The site considered here on the UDP-N-acetylglucosamine transferase subunit ALG13 poses a problem of mixed chemistry. Its helices and loops place aliphatic and aromatic side chains among polar groups, so a binder that covers the surface displaces water from both. The binder is a 63-residue minibinder with two helices joined by a loop.

Target sequence: MGAKKVFVTVGTTKFDKLIEEVSKDEVLEVLHSLGYTFVQFQVGTGDSNERKHPKIHIKYDRYFENFAQEIESSDLIISHAGAGTCLEVLKQHKPLIVVINEDLMDNHQIELAQQLAKDGYLQCCTPRTLKDTLLERKFLQFKQYPNPDPRLFSRYLDKCMGFEIK

Starting binder sequence: MSRTRRIKRLIRRMLRIIREFLRRELKSPSSEEGAVMLLLAMRAYDKLEEMLRRLEEEDDDDD

The two are predicted to dock like this:
């Protein structure tokens, strides 16, 4: 069994609850039971205490020069509900668990994550339900996300702003 | 009006447009193309919010 890597990311934001939840021994043991032996954290602007585990190699970093390469080298992504992160993971056809930050108010990210999960592209949960989500393993059977035309929305926005579109 | 204030005003207008788009489309998502547009819209929103935050920090530093 080769080394399997989990990338746990909050992008460039702060979501310490996610980092701390995955750092708990009970969650790490579930990840280990699924075959993961390397966990890379991206903590963004957060201040989470770093943990060690006897069977899992754990690293904590804030930012990455090549975010897409970090995703490419990973076998599972556990992410905050950042749209840019979700797009990159889904474009690379990687298993994705989106963890909702329940402390955020008036947040379309929750609705979007729930819609993508309903459509079968990812699995979505909260920090409190993350362990159960890992045990459920639905994230391993995901629909392949269609490759988006990045100009589709930018042309819509240009039109709304009154800019000419060619 | 300063160049920075004009740029911030444009960004705020774009954010309002995107927020309205999201409000409408999340109430009735119906297709894979719709799901693509939603995710792209949210990415644009996040990038514009970050740009606005940086520009507001620059104004504070000027004072």
């Amino acid at each position: 069994m080769g080394a399997k890597k989990v990338f746990v990311t909050v992008g460039t934001t702060k979501f310490d609850k996610l980092i701390e939840e995955v750092s708990k021994d009970e969650v790490l043991e579930v990840l280990h039971s699924l075959g993961y032996t390397f966990v890379q954290f991206q903590v963004g602007t957060g201040d989470s205490n770093e943990r060690k585990h006897p069977k899992i190699h754990i690293k904590y970093d804030r930012y990455f020069e090549n975010f897409a390469q970090e995703i490419e080298s990973s076998d599972l992504i556990i992410s905050h509900a950042g749209a840019g992160t979700c797009l990159e993971v889904l474009k690379q056809h990687k298993p994705l668990i989106v963890v909702i930050n329940e402390d955020l108010m008036d947040n379309h990210q929750i609705e979007l994550a729930q819609q993508l999960a309903k459509d079968g592209y990812l699995q979505c949960c909260t920090p409190r339900t993350l362990k159960d989500t890992l045990l459920e393993r639905k994230f391993l059977q995901f629909k392949q996300y269609p490759n988006p035309d990045p100009r589709l929305f930018s042309r819509y926005l240009d039109k709304c702003m009154g800019f000419e579109i060619k | 009006m300063s160049r920075t204030r004009r740029i911030k005003r444009l960004i705020r207008r774009m954010l309002r447009i995107i927020r309205e788009f999201l409000r409408r489309e999340l109430k009735s998502p119906s297709s894979e193309e719709g799901a693509v547009m939603l995710l792209l819209a949210m990415r644009a929103y996040d990038k514009l919010e970050e740009m606005l935050r940086r520009l507001e920090e620059e104004d504070d530093d000027d004072d």

All structures and all changes in binding are computational predictions, with no measurement to confirm them. Each step applies one or more edits to the working design, meaning the best binder so far, and is judged against it.

The first step is Arg24Glu, in helix 1, and this variant is likely to bind the target about as well as the starting design. The binder's Arg24 forms a hydrogen bond with target Tyr156, whereas glutamate finds no lasting partner. That bond appears to contribute little, and the starting sequence remains the working design.

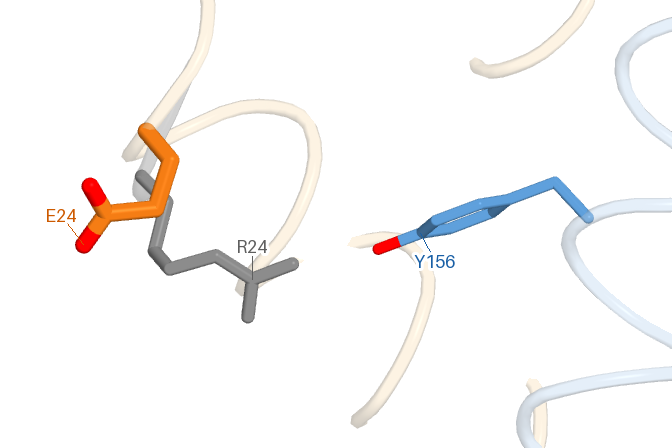
Arg24Glu is shown beside target Tyr156, with the old side chain in gray, the new one in orange and the target residue in blue. These views use one predicted model apiece and draw its polar contacts as dashes; the text goes by what most predictions agree on, which may be fewer bonds.

Leu39Val, Leu40Gln and Arg43Val come together in helix 2, and the variant's affinity is estimated to be higher than that of the working design. Val39 keeps target Leu87, Leu116 and Tyr145 but gives up Ala83, Cys86 and Leu112, while Val43 meets Ala83 as well as Leu87. Leu40 rests against target Leu87, Pro150 and Phe153; Gln40 stays against Phe153 and hydrogen-bonds to the backbone of Asp149, Leu152 and Phe153, plausibly satisfying polar groups that leucine cannot. Elsewhere, binder Val36 gains target Leu152, while binder Ala35 and Leu38 lose Tyr145 and Leu112, respectively. This step alone cannot divide the credit, and all three edits are carried forward.

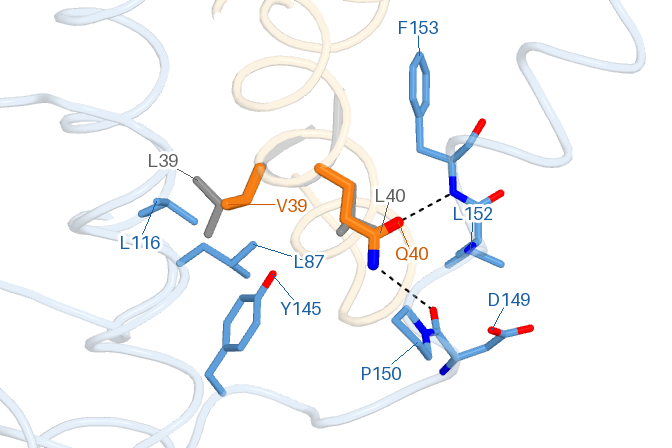
Leu39Val and Leu40Gln are shown with target Leu87, Leu116, Tyr145, Asp149, Pro150, Leu152 and Phe153.

If Leu48Tyr is introduced further along helix 2, the predicted verdict for binding is no change. Leucine makes no sustained contact with the target, and the larger tyrosine only grazes its Leu157. The position seems too peripheral for the ring to help, and the edit is set aside.

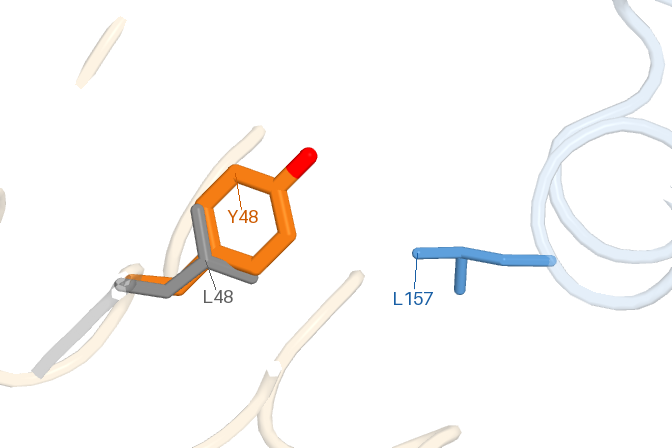
Leu48Tyr is shown near target Leu157.

The next edit is Gln40Leu, a return to the starting residue, and the binder's modelled hold on the target becomes looser. Leucine touches target Pro150 and Phe153 but cannot make glutamine's hydrogen bonds to the backbone. Binder Ala35 regains its bond to target Tyr145, while binder Leu26 and Val36 lose Leu112 and Leu152, respectively. This reversal isolates Gln40 as a contributor, probably through its amide group, and glutamine stays.

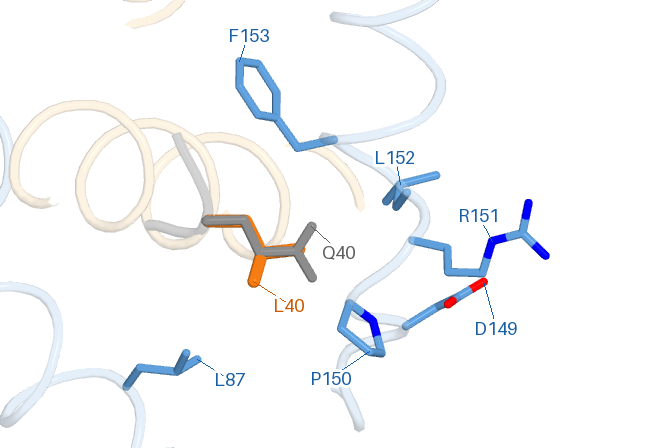
Gln40Leu is shown with target Leu87 and the stretch from Asp149 to Phe153.

The Lys27Gly variant, edited in the binder's loop, is predicted to bind more avidly than the working design. Lysine has no steady partner on the target, whereas the backbone of Gly27 hydrogen-bonds to target Gln115. Glycine permits backbone angles that other residues disfavor, which may let the loop turn toward this amide. The edit is kept.

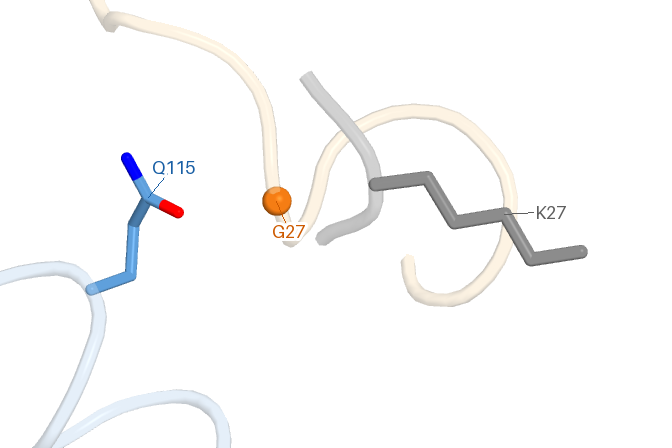
Lys27Gly is shown beside target Gln115.

With Ala35Thr, early in helix 2, affinity is estimated to be higher than that of the working design. Both residues lie against target Tyr121, and binder Ser30 loses a hydrogen bond to target Asp119, so the contacts do not explain the gain. The larger threonine may simply fill the space better. It joins the working design.

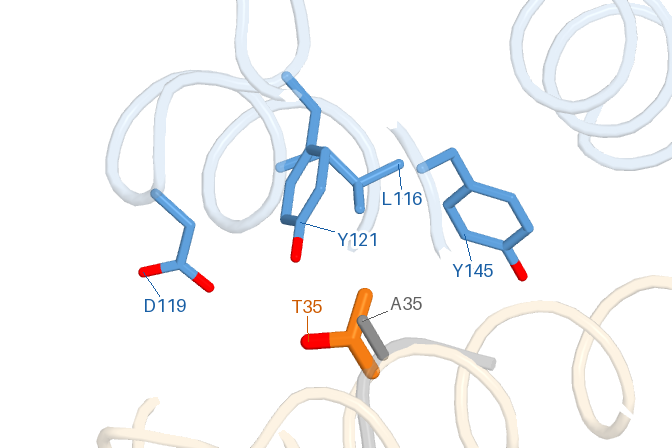
Ala35Thr is shown among target Leu116, Asp119, Tyr121 and Tyr145.

If Leu10Ser, Leu26Tyr and Val39Phe are introduced together, the predicted verdict is severe impairment. Position 10, in helix 1, only brushes target Met161 with either residue. In the loop, Tyr26 keeps target His108 and Glu111 and bonds to the His108 backbone, but loses Leu112. Phe39 adds target Ala83, Cys86 and Leu90 to valine's contacts, while binder Ser30 and Val36 lose target Gln115 and Pro146, respectively. The bulky rings may displace their neighbors, although no single edit can be blamed. None is retained.

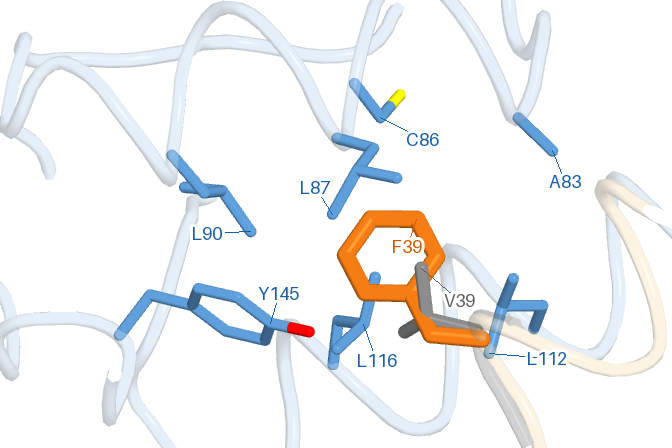
Val39Phe is shown among target Ala83, Cys86, Leu87, Leu90, Leu112, Leu116 and Tyr145.

The edits are now Arg13Ile and Arg24Leu, both in helix 1, and the computed hold is far looser. Arg13 lies along target Met161 and bonds to its backbone, and Arg24 bonds to target Tyr156; neither replacement maintains a contact. Binder Met14 also loses target Leu157 and Met161, and binder Ile17 loses Leu157, suggesting that this part of the helix shifts away. The earlier tolerance of Arg24Glu points toward position 13, but leucine at 24 is not tested alone. Both arginines remain.

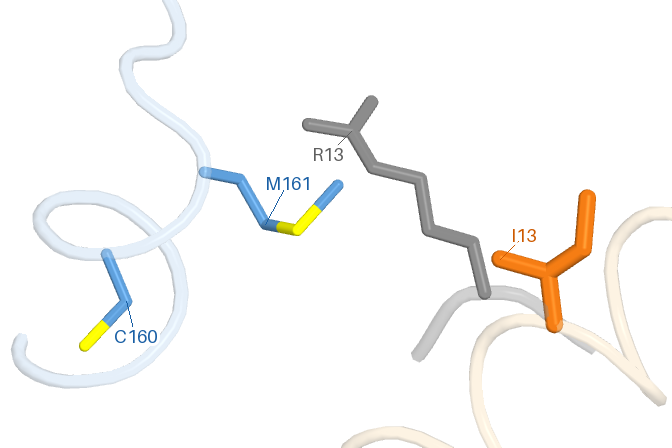
Arg13Ile is shown near target Cys160 and Met161.

The variant combining Met14Lys and Asp46Glu is expected to bind more avidly than the working design. In helix 1, Lys14 preserves methionine's contacts with target Leu157 and Met161, presumably through its hydrocarbon stem. In helix 2, Glu46 keeps aspartate's hydrogen bond to target Gln109, and also settles against Gly82 and Ala83 and bonds to the Ala83 backbone. The extra methylene may bring the carboxylate within reach of the start of a target helix, where free backbone NH groups suit an acid. The two effects are not separated, and both edits are carried forward.

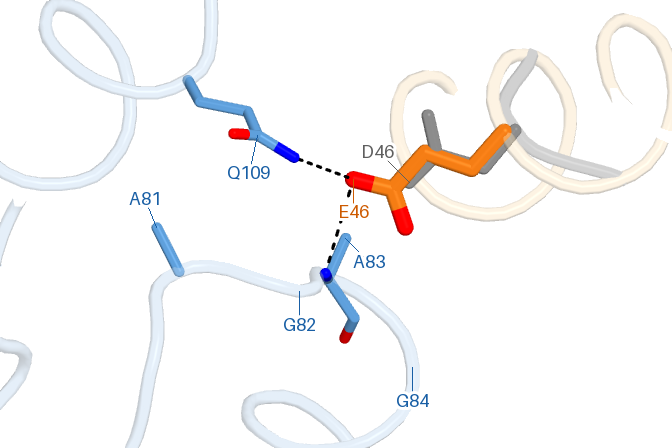
Asp46Glu is shown with target Ala81, Gly82, Ala83, Gly84 and Gln109.

The Ser28Arg variant's affinity is estimated to be close to that of the working design. This loop position hydrogen-bonds to target Gln115 through its backbone both before and after the edit, which probably explains why so different a side chain matters little. Serine is left in place.

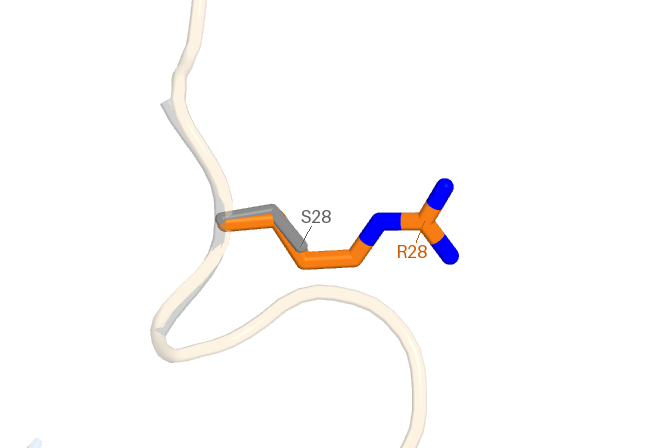
Ser28Arg is shown with no target residue close enough to be drawn.

If Ser30His, Met37Gln and Glu46Leu are introduced, the prediction is impaired binding. In the loop, His30 trades serine's hydrogen bond with target Gln115 for a glancing contact. In helix 2, Gln37 keeps target Leu152 but loses the rings of Phe153 and Tyr156. Leu46 touches target Gln109, but forfeits glutamate's hydrogen bonds and its contact with Gly82 and Ala83. Any of these polar or nonpolar losses could contribute, and the working design is unchanged.

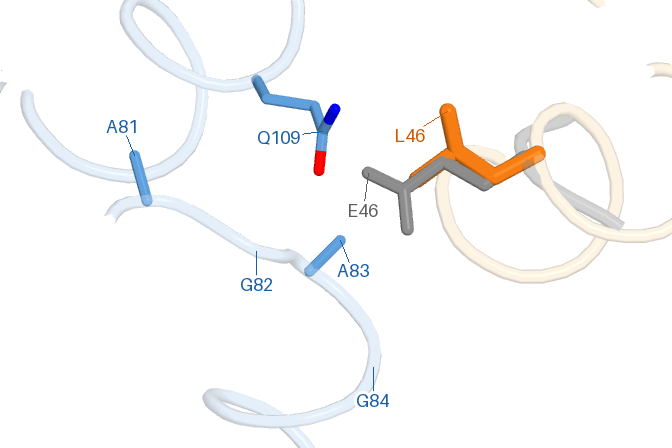
Glu46Leu is shown with target Gln109 and the stretch from Ala81 to Gly84.

The next step pairs Phe21Leu in helix 1 with Met42Trp in helix 2, and the modelled hold is looser. Leu21 retains target Phe153 but no longer reaches Tyr156. Trp42 keeps target Ala83 and Leu112 and exchanges His108 for Ala81, Cys86 and Gln109. Binder Leu26 swaps target His108 for Gln115, binder Thr35 gains Tyr145, and binder Ile18 loses Leu157. The new contacts apparently fail to offset the losses, and neither edit is adopted.

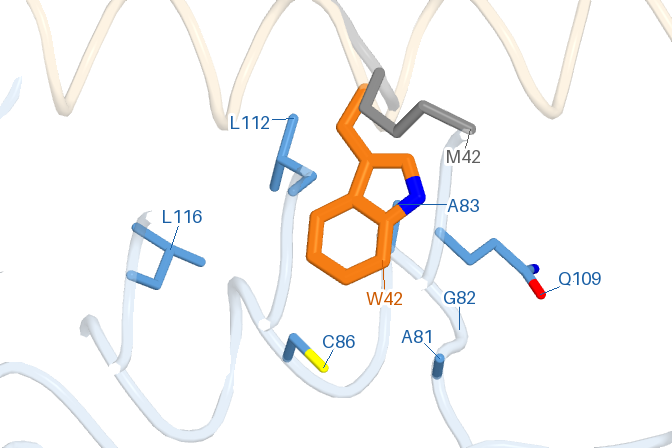
Met42Trp is shown among target Ala81, Gly82, Ala83, Cys86, Gln109, Leu112 and Leu116.

The variant with Arg13Leu, Lys14Glu and Phe21Val, all in helix 1, is predicted to bind far less avidly than the working design. Each position keeps its target partners: Met161 for residue 13, Leu157 and Met161 for residue 14, and Phe153 and Tyr156 for residue 21. The losses lie elsewhere, as binder Ile18 leaves target Leu157 and binder Leu26 leaves His108 and Leu112. The contacts only partly explain so large a decline; the smaller side chain at 21 or the shift toward negative charge may also matter. All three edits are discarded.

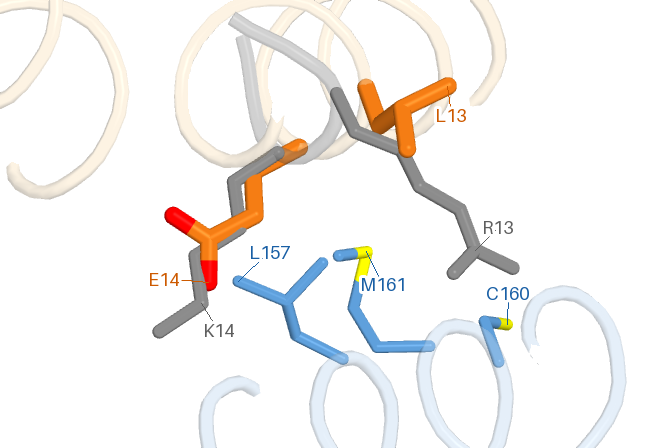
Lys14Glu and Arg13Leu are shown with target Leu157, Cys160 and Met161.

For Thr35Val with Gln40Trp, both in helix 2, affinity is estimated to be far lower than that of the working design. Valine, like threonine, rests on target Tyr121. Trp40 meets target Leu87 and Pro150 but loses the Phe153 contact and all of glutamine's bonds to the backbone, and binder Val36 loses target Leu152. The parallel with Gln40Leu suggests that losing the amide is again costly, though Thr35Val may contribute. Neither edit is kept.

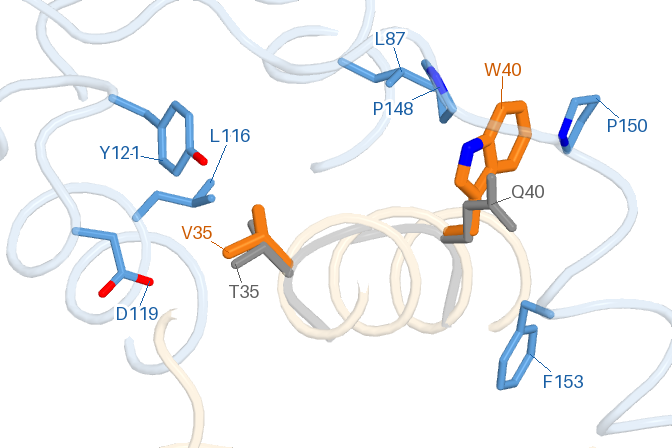
Gln40Trp and Thr35Val are shown with target Leu87, Leu116, Asp119, Tyr121, Pro148, Pro150 and Phe153.

If Ser30Leu and Leu38Ala are introduced, the computed verdict is essentially no change. In the loop, Leu30 leans on target Gln115 in place of serine's hydrogen bond. In helix 2, Leu38 only skims target Leu112 and Gln115, and alanine still skims Leu112. Binder Leu26 loses target His108. These differences seem either minor or mutually compensating, and the working design stands.

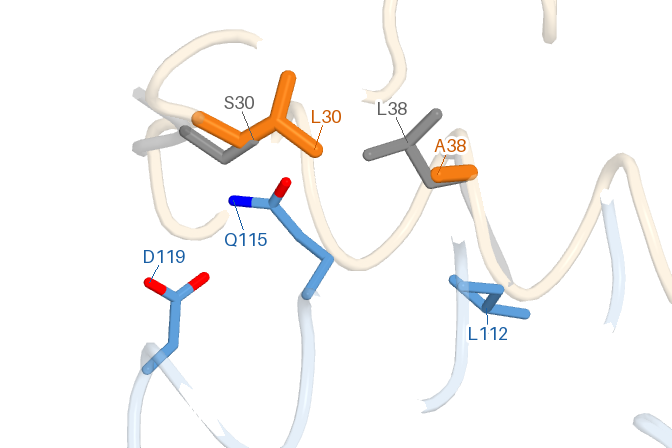
Ser30Leu and Leu38Ala are shown near target Leu112, Gln115 and Asp119.

The edit Arg24Glu recurs, now on the current working design, and the predicted hold is neither appreciably tighter nor looser. The hydrogen bond to target Tyr156 again disappears with nothing in its place. The same outcome in two backgrounds supports the inference that this bond is dispensable. The edit is not carried forward.

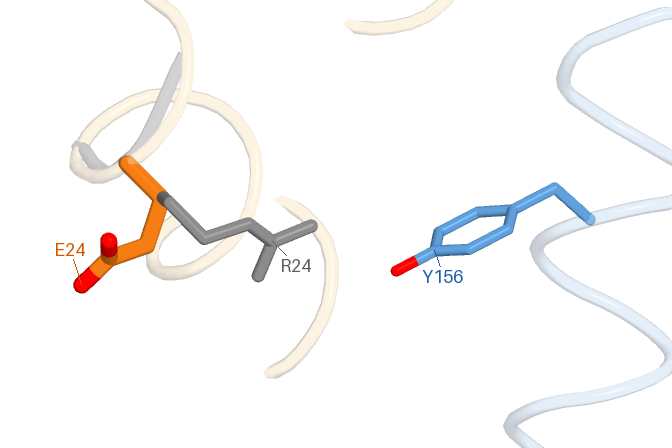
Arg24Glu is shown with target Tyr156.

The best design overall carries Met14Lys, Lys27Gly, Ala35Thr, Leu39Val, Leu40Gln, Arg43Val and Asp46Glu. It is predicted to bind far better than the starting design, and its interface is modelled with confidence.

Final binder sequence: MSRTRRIKRLIRRKLRIIREFLRRELGSPSSEEGTVMLVQAMVAYEKLEEMLRRLEEEDDDDD

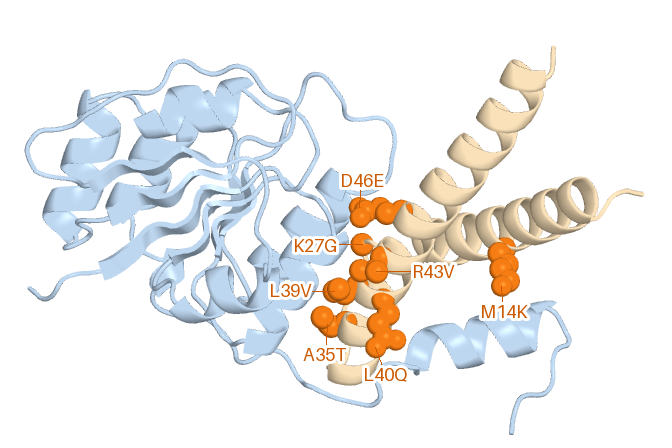
The whole final complex is shown with the target in pale blue, the binder in pale orange and the side chains that differ from the start as orange spheres.

Against this target, the predictions favor a nonpolar binder face combined with polar groups placed to meet the target's backbone. On helix 1, Ile17, Ile18 and Phe21 cover the target's Phe153 to Met161 stretch, alongside the long side chains of Arg13 and Lys14. On helix 2, Val36, Met37, Val39, Met42 and Val43 supply moderately sized nonpolar side chains, and threonine is preferred to alanine at 35, against target Tyr121. The best-supported polar choice is glutamine at 40, bonded to the backbone of target Asp149, Leu152 and Phe153. Glutamate at 46 reaches the target's Ala83 backbone and Gln109, although its evidence comes only from combined edits. In the loop, the favored design has Leu26 against target His108, Glu111 and Leu112, and glycine at 27, bonded to target Gln115.

Binder positions 24, 28 and 48 each tolerate a single edit without gain, as do 30 and 38 when edited together. The predictions argue against replacing Gln40 with a hydrophobic residue. With less certainty about individual edits, they also disfavor large aromatic residues at 26, 39 and 42, smaller side chains at 21, a polar residue at 37, and aliphatic replacements for Arg13 or Glu46.